Designing a minibinder for large ribosomal subunit protein bL9

The target was large ribosomal subunit protein bL9 from unclassified Candidatus Omnitrophota, or possibly one domain of it.

Target sequence: MEIILLKAVERLGAEGTVVRVKPGFARNYLIPRGLATAASPDALREVETRKRHAERKVARQREQVEQLKRKVESRSLTLKLHLGESDKAFGSVTAHEIAETLKQEGLPVEKHQIVLDEPIKALGIYEVPIKLPAEVTATLKLWVVKA

Starting binder: SKVEVYEFKNVKIIREGNNLEIRQPGELDEEGKKDLFEAIEKIREILDIKVKKIILKKQDDDRIYRFEMEAEDKNGPKRYSLIFRLEQ

Computed backbone of the complex, before any changes:
Amino acid sequence: MEIILLKAVERLGAEGTVVRVKPGFARNYLIPRGLATAASPDALREVETRKRHAERKVARQREQVEQLKRKVESRSLTLKLHLGESDKAFGSVTAHEIAETLKQEGLPVEKHQIVLDEPIKALGIYEVPIKLPAEVTATLKLWVVKA
Amino acid sequence: SKVEVYEFKNVKIIREGNNLEIRQPGELDEEGKKDLFEAIEKIREILDIKVKKIILKKQDDDRIYRFEMEAEDKNGPKRYSLIFRLEQ
Repeated sequence: MEIILLKAVERLGAEGTVVRVKPGFARNYLIPRGLATAASPDALREVETRKRHAERKVARQREQVEQLKRKVESRSLTLKLHLGESDKAFGSVTAHEIAETLKQEGLPVEKHQIVLDEPIKALGIYEVPIKLPAEVTATLKLWVVKA
Repeated sequence: SKVEVYEFKNVKIIREGNNLEIRQPGELDEEGKKDLFEAIEKIREILDIKVKKIILKKQDDDRIYRFEMEAEDKNGPKRYSLIFRLEQ
């Protein structure tokens, strides 16, 4: 008997998969518990429709992430660092400041997405990894100049 | 040692061993910064390195910047002296 899993079932498969099981198991355990439904032509069409919708949603999200990556990588960011006596930094450039500056530029990035091992305390040029959804990484070009 | 010169868009990259110089016309505006980052990309290709950071060590004036470039190639960590010069 072919059935469609409505939820992930251990040792049978993931939600939305078609599996063949003994009719008694389907009739007396899986179907009554809402874990599966019979693999009718109508049920198969509904599963395929829901799968297509989910795939389209994921594709749209992926496109949005790739657009953000391109925007981040197409420009550089300039941040100011105050220097105290002997040209030592009076403060630092943090992930928070980088995130706030990106937000002002219309690039919605949160501070936890910014890979910065330690605050920046020297003037110079830096490449800072930014974690985006879907395991995508953008590289931010950062110029740190004297305030 | 041998001096190598590379050019693009009126920017010159001069290499003598681990000593690098970028000579670039104009000002350090948005276009100037784009040209500088492109020169750094060219240097990555020429040296076949991964650049980790470029630290400003000294600025002689508004037109001459002296950096130390920390990088890595297949043989491990490398350090280069990089002079950026705005000409005019």

All structures and binding effects here were predicted by computer, and none was measured.

1. The first candidate carried E30R, K33T, R44F and L56T. In the starting binder, Glu30 grazed the target's Ser76, Lys33 hydrogen-bonded to Thr78, and Arg44 formed a salt bridge with Glu127. Leu56 lay against the target's Leu123, and their backbones shared a hydrogen bond. Think of this set as a major downgrade to predicted binding. No reliable complex emerged, and the starting design remained the parent. Giving up both a hydrogen bond and a charge pair may have been costly, but the changes could not be judged separately.

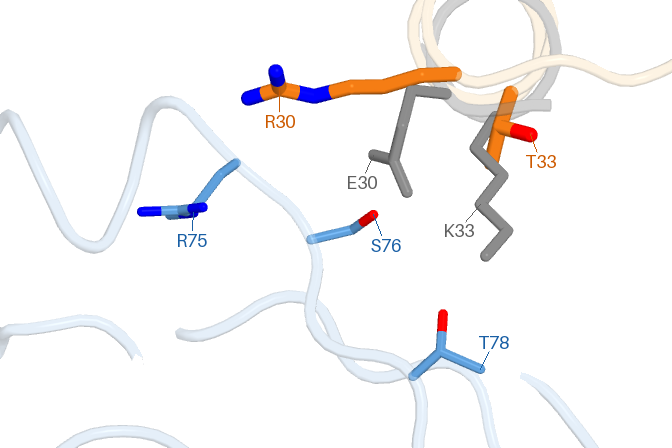
K33T and E30R overlaid on the parent's pose near target Arg75, Ser76 and Thr78, with old side chains gray, new ones orange and target residues blue. Throughout, dashed lines are the polar contacts of just the one model drawn; only those that persist from model to model count as bonds in the text.

2. Here K34L was examined, at a position in the binder's first helix where lysine had made no lasting target contact. Predicted binding was enhanced by it, and this candidate became the parent. Leu34 settled against the target's Ser74 and Arg75. The binder's Glu30 also gained hydrogen bonds to the side chain and backbone of Ser76, and Phe37 reached the target's Leu142. Leucine probably suited the spot because it could cover the nonpolar stretch of Arg75 without bringing another positive charge near it.

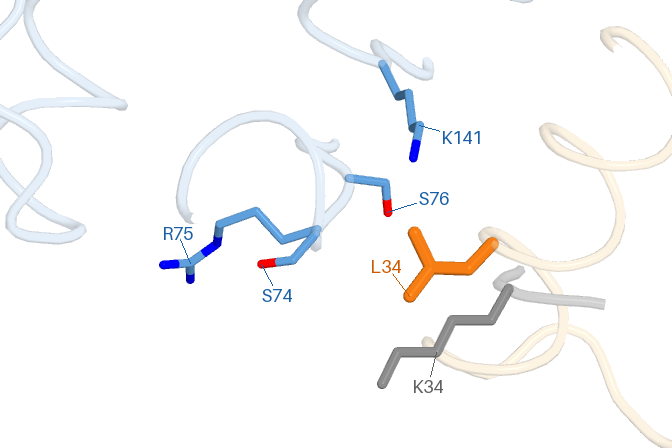
K34L with target Ser74, Arg75, Ser76 and Lys141.

3. This candidate combined L34Q, F37Q, R44H and L56Q. Leu34 had contacted the target's Ser74 and Arg75, while Phe37 had spanned Ser76, Ile125, Glu127, Lys141 and Leu142. Arg44 had paired with Glu127, and Leu56 with Leu123. In the computational screen, the combination was predicted to weaken binding severely, and it was dropped. The binder could not be placed with any certainty. Replacing hydrophobic side chains with glutamine probably stripped away much of the buried surface, and histidine, short and mostly uncharged, would be a poor substitute in the salt bridge.

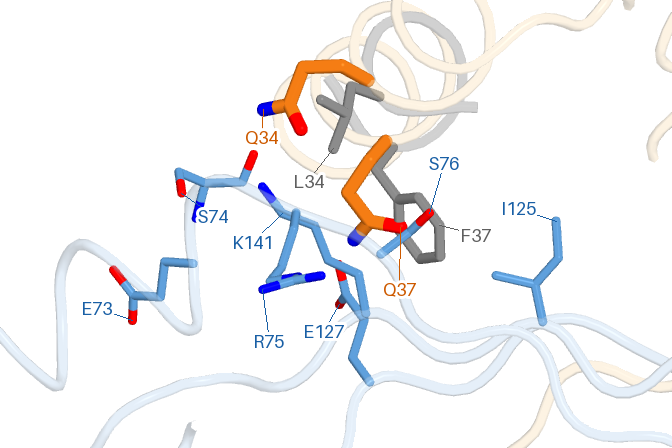
F37Q and L34Q overlaid on the parent's pose, with target Glu73, Ser74, Arg75, Ser76, Ile125, Glu127 and Lys141.

4. E30W and L34F put aromatic rings on successive turns of the first helix, where Glu30 had hydrogen-bonded to the target's Ser76 and Leu34 had rested on Ser74 and Arg75. As far as modelled binding went, the pair was highly detrimental, so the parent stayed. There was no trustworthy structure to inspect. The rings may have been too bulky for this edge of the site, and tryptophan could not have accepted hydrogen bonds as glutamate did.

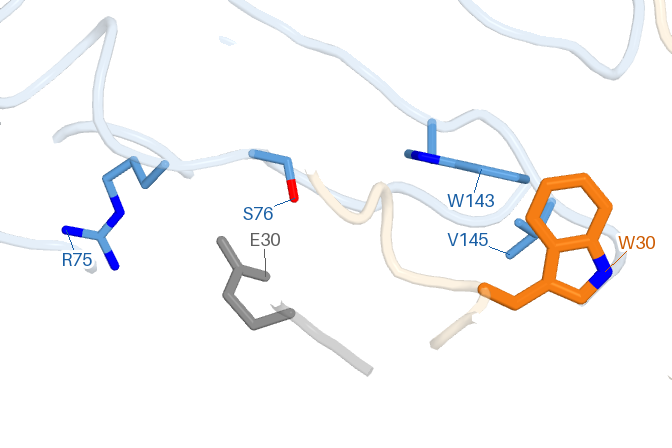
E30W overlaid on the parent's pose, with target Arg75, Ser76, Trp143 and Val145.

5. L34V and L56A shortened two binder leucines, one touching the target's Ser74 and Arg75, the other, in the fourth strand, touching Leu123. When assessed, this candidate was predicted to underperform the parent by a wide margin and was set aside. Val34 reached only Arg75, and the binder's Glu30 lost its bond to the Ser76 side chain. Ala56 kept both the backbone bond and some contact with Leu123. Smaller side chains presumably buried less surface, and valine is also less comfortable in a helix.

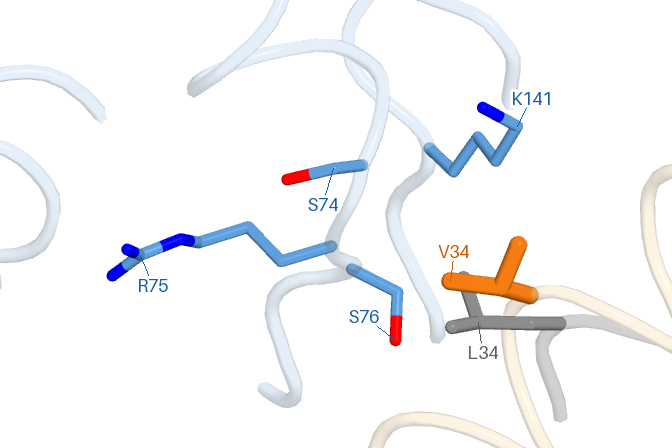
L34V with target Ser74, Arg75, Ser76 and Lys141.

6. Next came L28F and L36Q. Leu28, in a binder loop, had leaned on the target's Trp143, and Leu36, in the first helix, on both Trp143 and Ile125. The variant was predicted to bind much less avidly than the parent and was not kept. Both new residues still touched Trp143, but Gln36 no longer met Ile125. A polar amide in this hydrophobic patch was a plausible cause, although the larger ring at 28 could also have contributed.

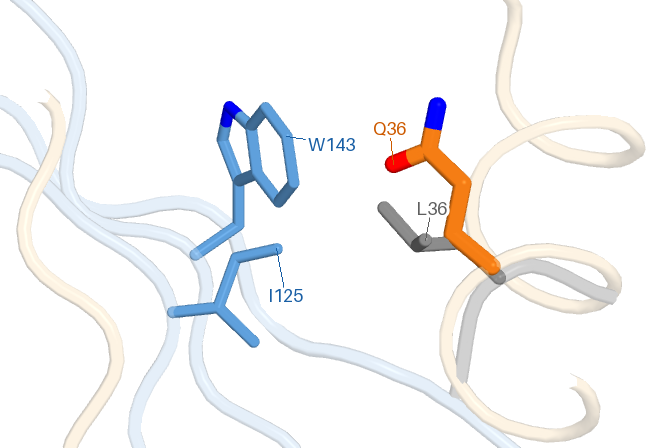
L36Q with target Ile125 and Trp143.

7. I55N changed a fourth-strand residue that had contacted the target's Ala122 and Tyr126. Think of it as a neutral change for predicted binding, which left the parent in place. Asn55 only brushed the target's Ala122, Leu123, Gly124 and Tyr126. Since looser contact came at no clear cost, the isoleucine side chain had probably contributed little.

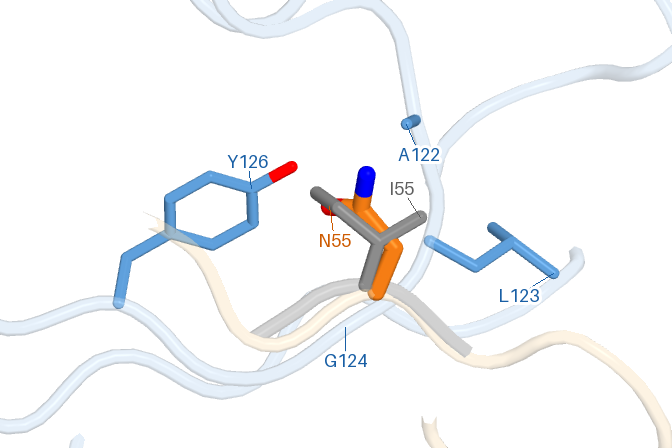
I55N with target Ala122, Leu123, Gly124 and Tyr126.

8. Here L56K was examined alone, replacing the leucine that met the target's Leu123 through both backbone and side chain. Predicted binding was diminished by it, and leucine was retained. Lys56 preserved both kinds of contact, so these did not explain the loss. Perhaps a flexible, charged side chain made a poorer hydrophobic partner for Leu123.

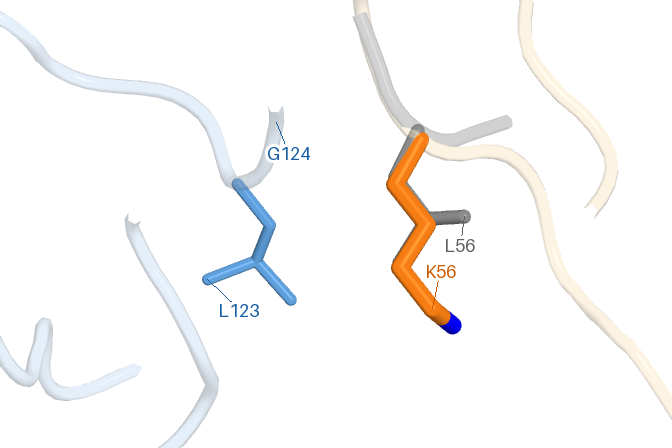
L56K with target Leu123 and Gly124.

9. This candidate paired L36F with I54V. Leu36 had touched the target's Ile125 and Trp143, while Ile54, in the fourth strand, had lain against Ile125 and hydrogen-bonded to it backbone to backbone. In the screen, the pair was predicted to strengthen binding, and it became the new parent. Both replacements kept those contacts, while the binder's Ile40 and Phe67 lost touch with Ile125. Phenylalanine may have filled the space by Trp143 more fully, with valine making room, but this comparison could not divide the credit.

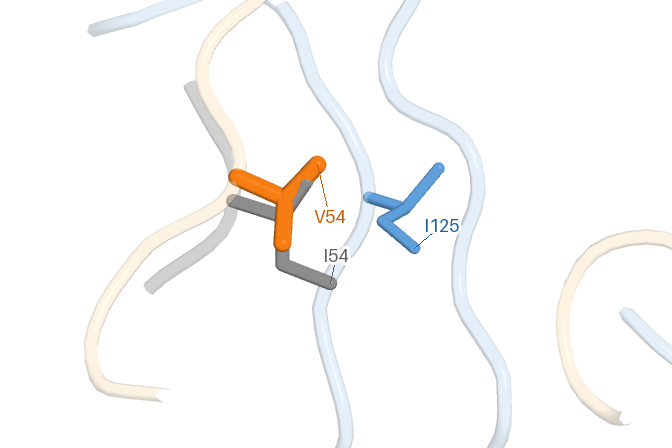
I54V with target Ile125.

10. R44Y and V54Q altered the arginine bridging to the target's Glu127 and the valine resting on Ile125. For predicted binding, the two together were strongly detrimental and were discarded. Tyr44 touched Glu127 but had no charge to pair with it, and Gln54 kept only the backbone bond to Ile125. The binder's Phe67 regained Ile125, but Leu34 lost the target's Ser76, and Phe37 lost Glu127 and Leu142. Removing the salt bridge and the hydrophobic contact together probably loosened the helix's fit.

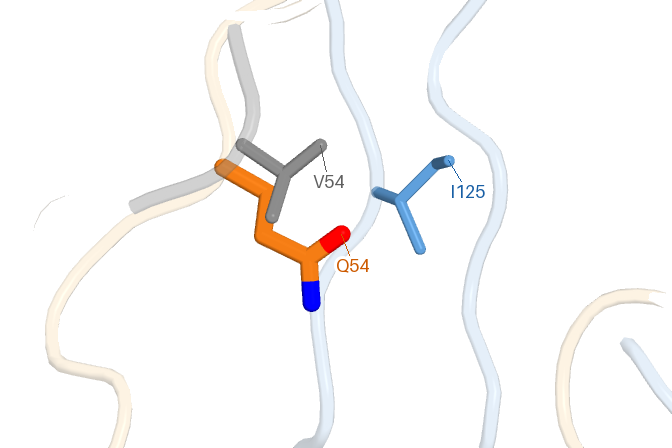
V54Q with target Ile125.

11. This candidate carried N18K, E30Q, E31K and I55N. The binder's Asn18 and Glu31 had no persistent target contacts, Glu30 had hydrogen-bonded to the target's Ser76, and Ile55 had touched Ala122. On assessment, it was predicted to outperform the parent, and all four changes were carried forward. Gln30 kept the bond to the Ser76 backbone, gave up the one to its side chain, and nestled against Arg75 and Ser76. The binder's Phe37 added the target's Tyr126, while Asn55 made only glancing contacts and neither lysine engaged the target steadily. I55N had been neutral in an earlier parent, so Gln30 or the more positive overall charge seemed likelier explanations, though neither was isolated.

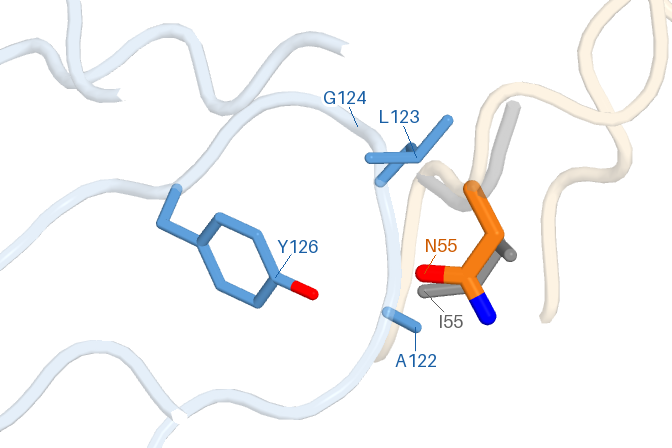
I55N with target Ala122, Leu123, Gly124 and Tyr126.

12. Q30E, F36L and V54I restored earlier residues, and N55L came with them. Gln30 had contacted the target's Arg75 and Ser76, Phe36 had covered Ile125 and Trp143, Val54 had paired with Ile125, and Asn55 had skimmed the surface around Gly124. This variant was expected to bind less avidly than the parent and was passed over. Glu30 recovered the bond to the Ser76 side chain, the other replacements kept similar contacts, and the binder's Tyr65 and Phe67 picked up Trp143 and Ile125, respectively. However, the binder's Lys33 lost a backbone hydrogen bond to Trp143, Leu34 lost Ser76, and Phe37 lost Tyr126, suggesting a less snug helix.

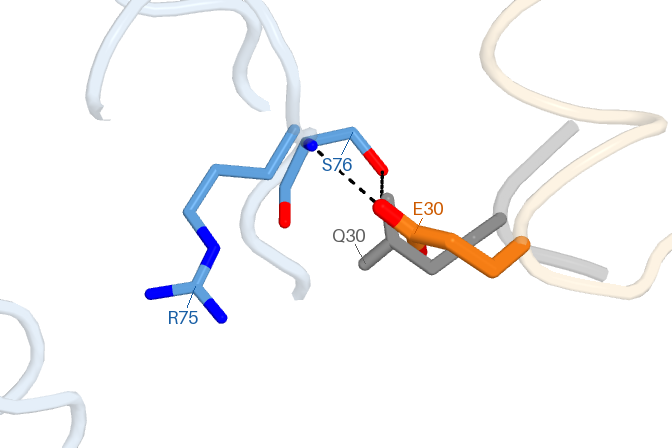
Q30E with target Arg75 and Ser76.

13. F36L was then tried alone, removing the ring that lay against the target's Ile125 and Trp143. Think of it as a downgrade to predicted binding, so phenylalanine stayed. Leu36 touched the same residues, and the binder's Lys33, Ile40 and Tyr65 gained contacts with Ser76, Ile125 and Trp143, respectively. Yet Lys33 again lost its backbone bond to Trp143, and Phe37 again lost Tyr126. This isolated a benefit of Phe36, which probably helped seat the helix, and suggested that it accounted for at least part of the gain in candidate 9.

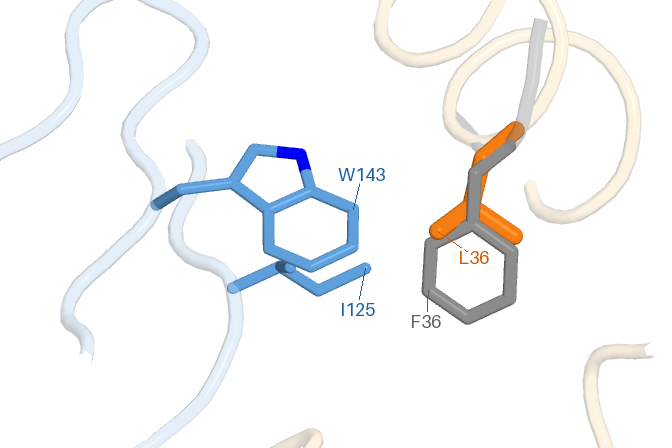
F36L with target Ile125 and Trp143.

14. Here L28V, Q30A, F37D and L56M were examined together. Leu28 had touched the target's Trp143, Gln30 had met Arg75 and Ser76, and Leu56 had paired with Leu123. Phe37 had stretched across two target strands, from Ile125 through Glu127 and from Lys141 through Trp143. Predicted binding was sharply diminished, and the parent was kept. No dependable arrangement was found. Aspartate at 37 was the leading suspect, since it would put a negative charge near Glu127 in place of a broad nonpolar ring, but the other changes may have added to the loss.

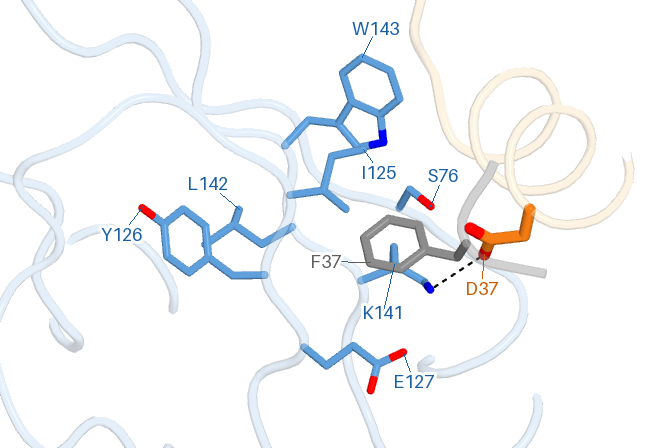
F37D with target Ser76, Ile125, Tyr126, Glu127, Lys141, Leu142 and Trp143.

15. L34H and F36Y made two helix positions more polar. Leu34 had rested on the target's Ser74, Arg75 and Ser76, and Phe36 on Ile125 and Trp143. In the screen, the pair was predicted to weaken binding greatly and was rejected. The binder's position on the target was left unresolved. Histidine may have lacked leucine's shape and hydrophobicity, or the tyrosine hydroxyl may have been buried without a partner.

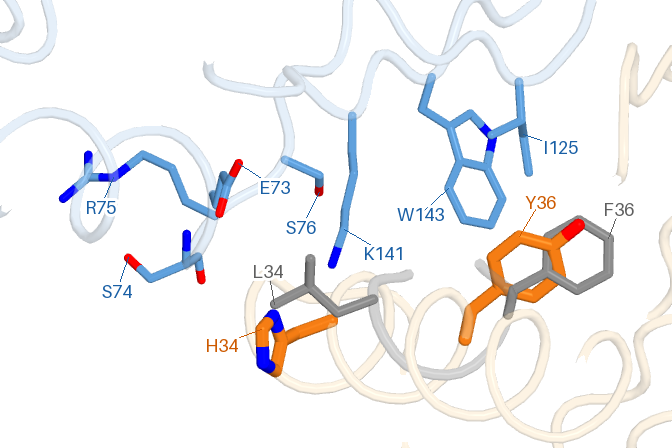
L34H and F36Y with target Glu73, Ser74, Arg75, Ser76, Ile125, Lys141 and Trp143.

16. This candidate combined F37R, L56M, F67R and F84M. Phe37 had covered the target's strands around Ile125 and Lys141, and Leu56 had touched Leu123. Phe67 and Phe84, in the binder's fifth and sixth strands, had both contacted the target's Trp143. As far as computed binding went, the set was very detrimental, and the parent stood. It gave no credible complex. Arginines in this nonpolar cluster would probably be hard to bury, and losing so many rings might have disturbed the binder's own core too.

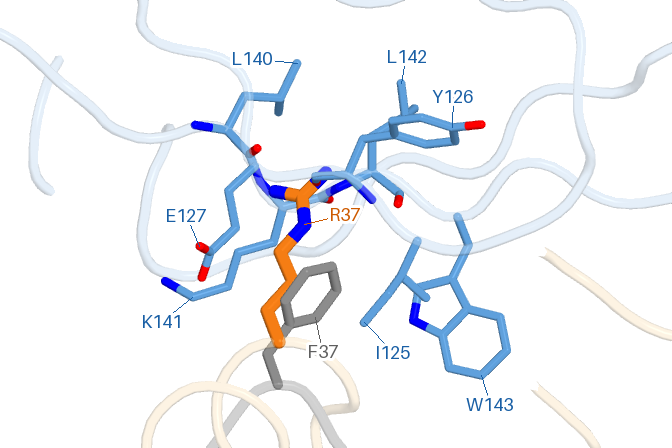
F37R overlaid on the parent's pose, with target Ile125, Tyr126, Glu127, Leu140, Lys141, Leu142 and Trp143.

The best design overall was candidate 11, which carried N18K, E30Q, E31K, K34L, L36F, I54V and I55N. It was predicted to bind far better than the starting design, and its interface was modelled with confidence.

Final binder: SKVEVYEFKNVKIIREGKNLEIRQPGELDQKGKLDFFEAIEKIREILDIKVKKVNLKKQDDDRIYRFEMEAEDKNGPKRYSLIFRLEQ

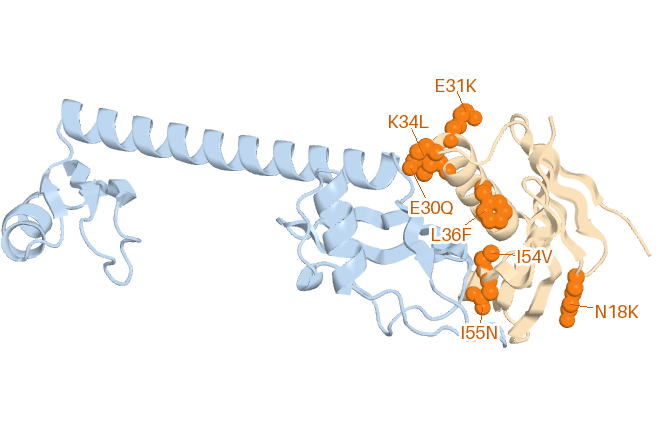
The final complex, with the target pale blue, the binder pale orange and side chains that differ from the start as orange spheres.

The predictions favored a hydrophobic, largely aromatic cover for the target's Ile125 and Trp143. The binder's Phe37 spanned both target strands, Phe36 did better than leucine beside it, and Leu28, Phe67 and Phe84 surrounded Trp143. Alongside, the binder's fourth strand formed backbone bonds to the target's Ile125 and Leu123, with nonpolar side chains favored at 54 and leucine at 56. Position 55 tolerated a polar residue.

At the target's Ser74 to Ser76, the predictions favored leucine at binder position 34, and the best design had glutamine at 30 bonding to the Ser76 backbone. It also retained Lys33 for the target's Thr78 and Arg44 for Glu127, though neither was tested alone.

The predictions argued against polar or charged replacements at binder positions 36, 37, 54 and 56, bulky rings at 30 and 34, shortening the leucines at 34 and 56, and removing the positive charge at 44. Most of those warnings came from combined changes, so the firmest preferences were the isolated ones: leucine over lysine at 34 and 56, and phenylalanine over leucine at 36.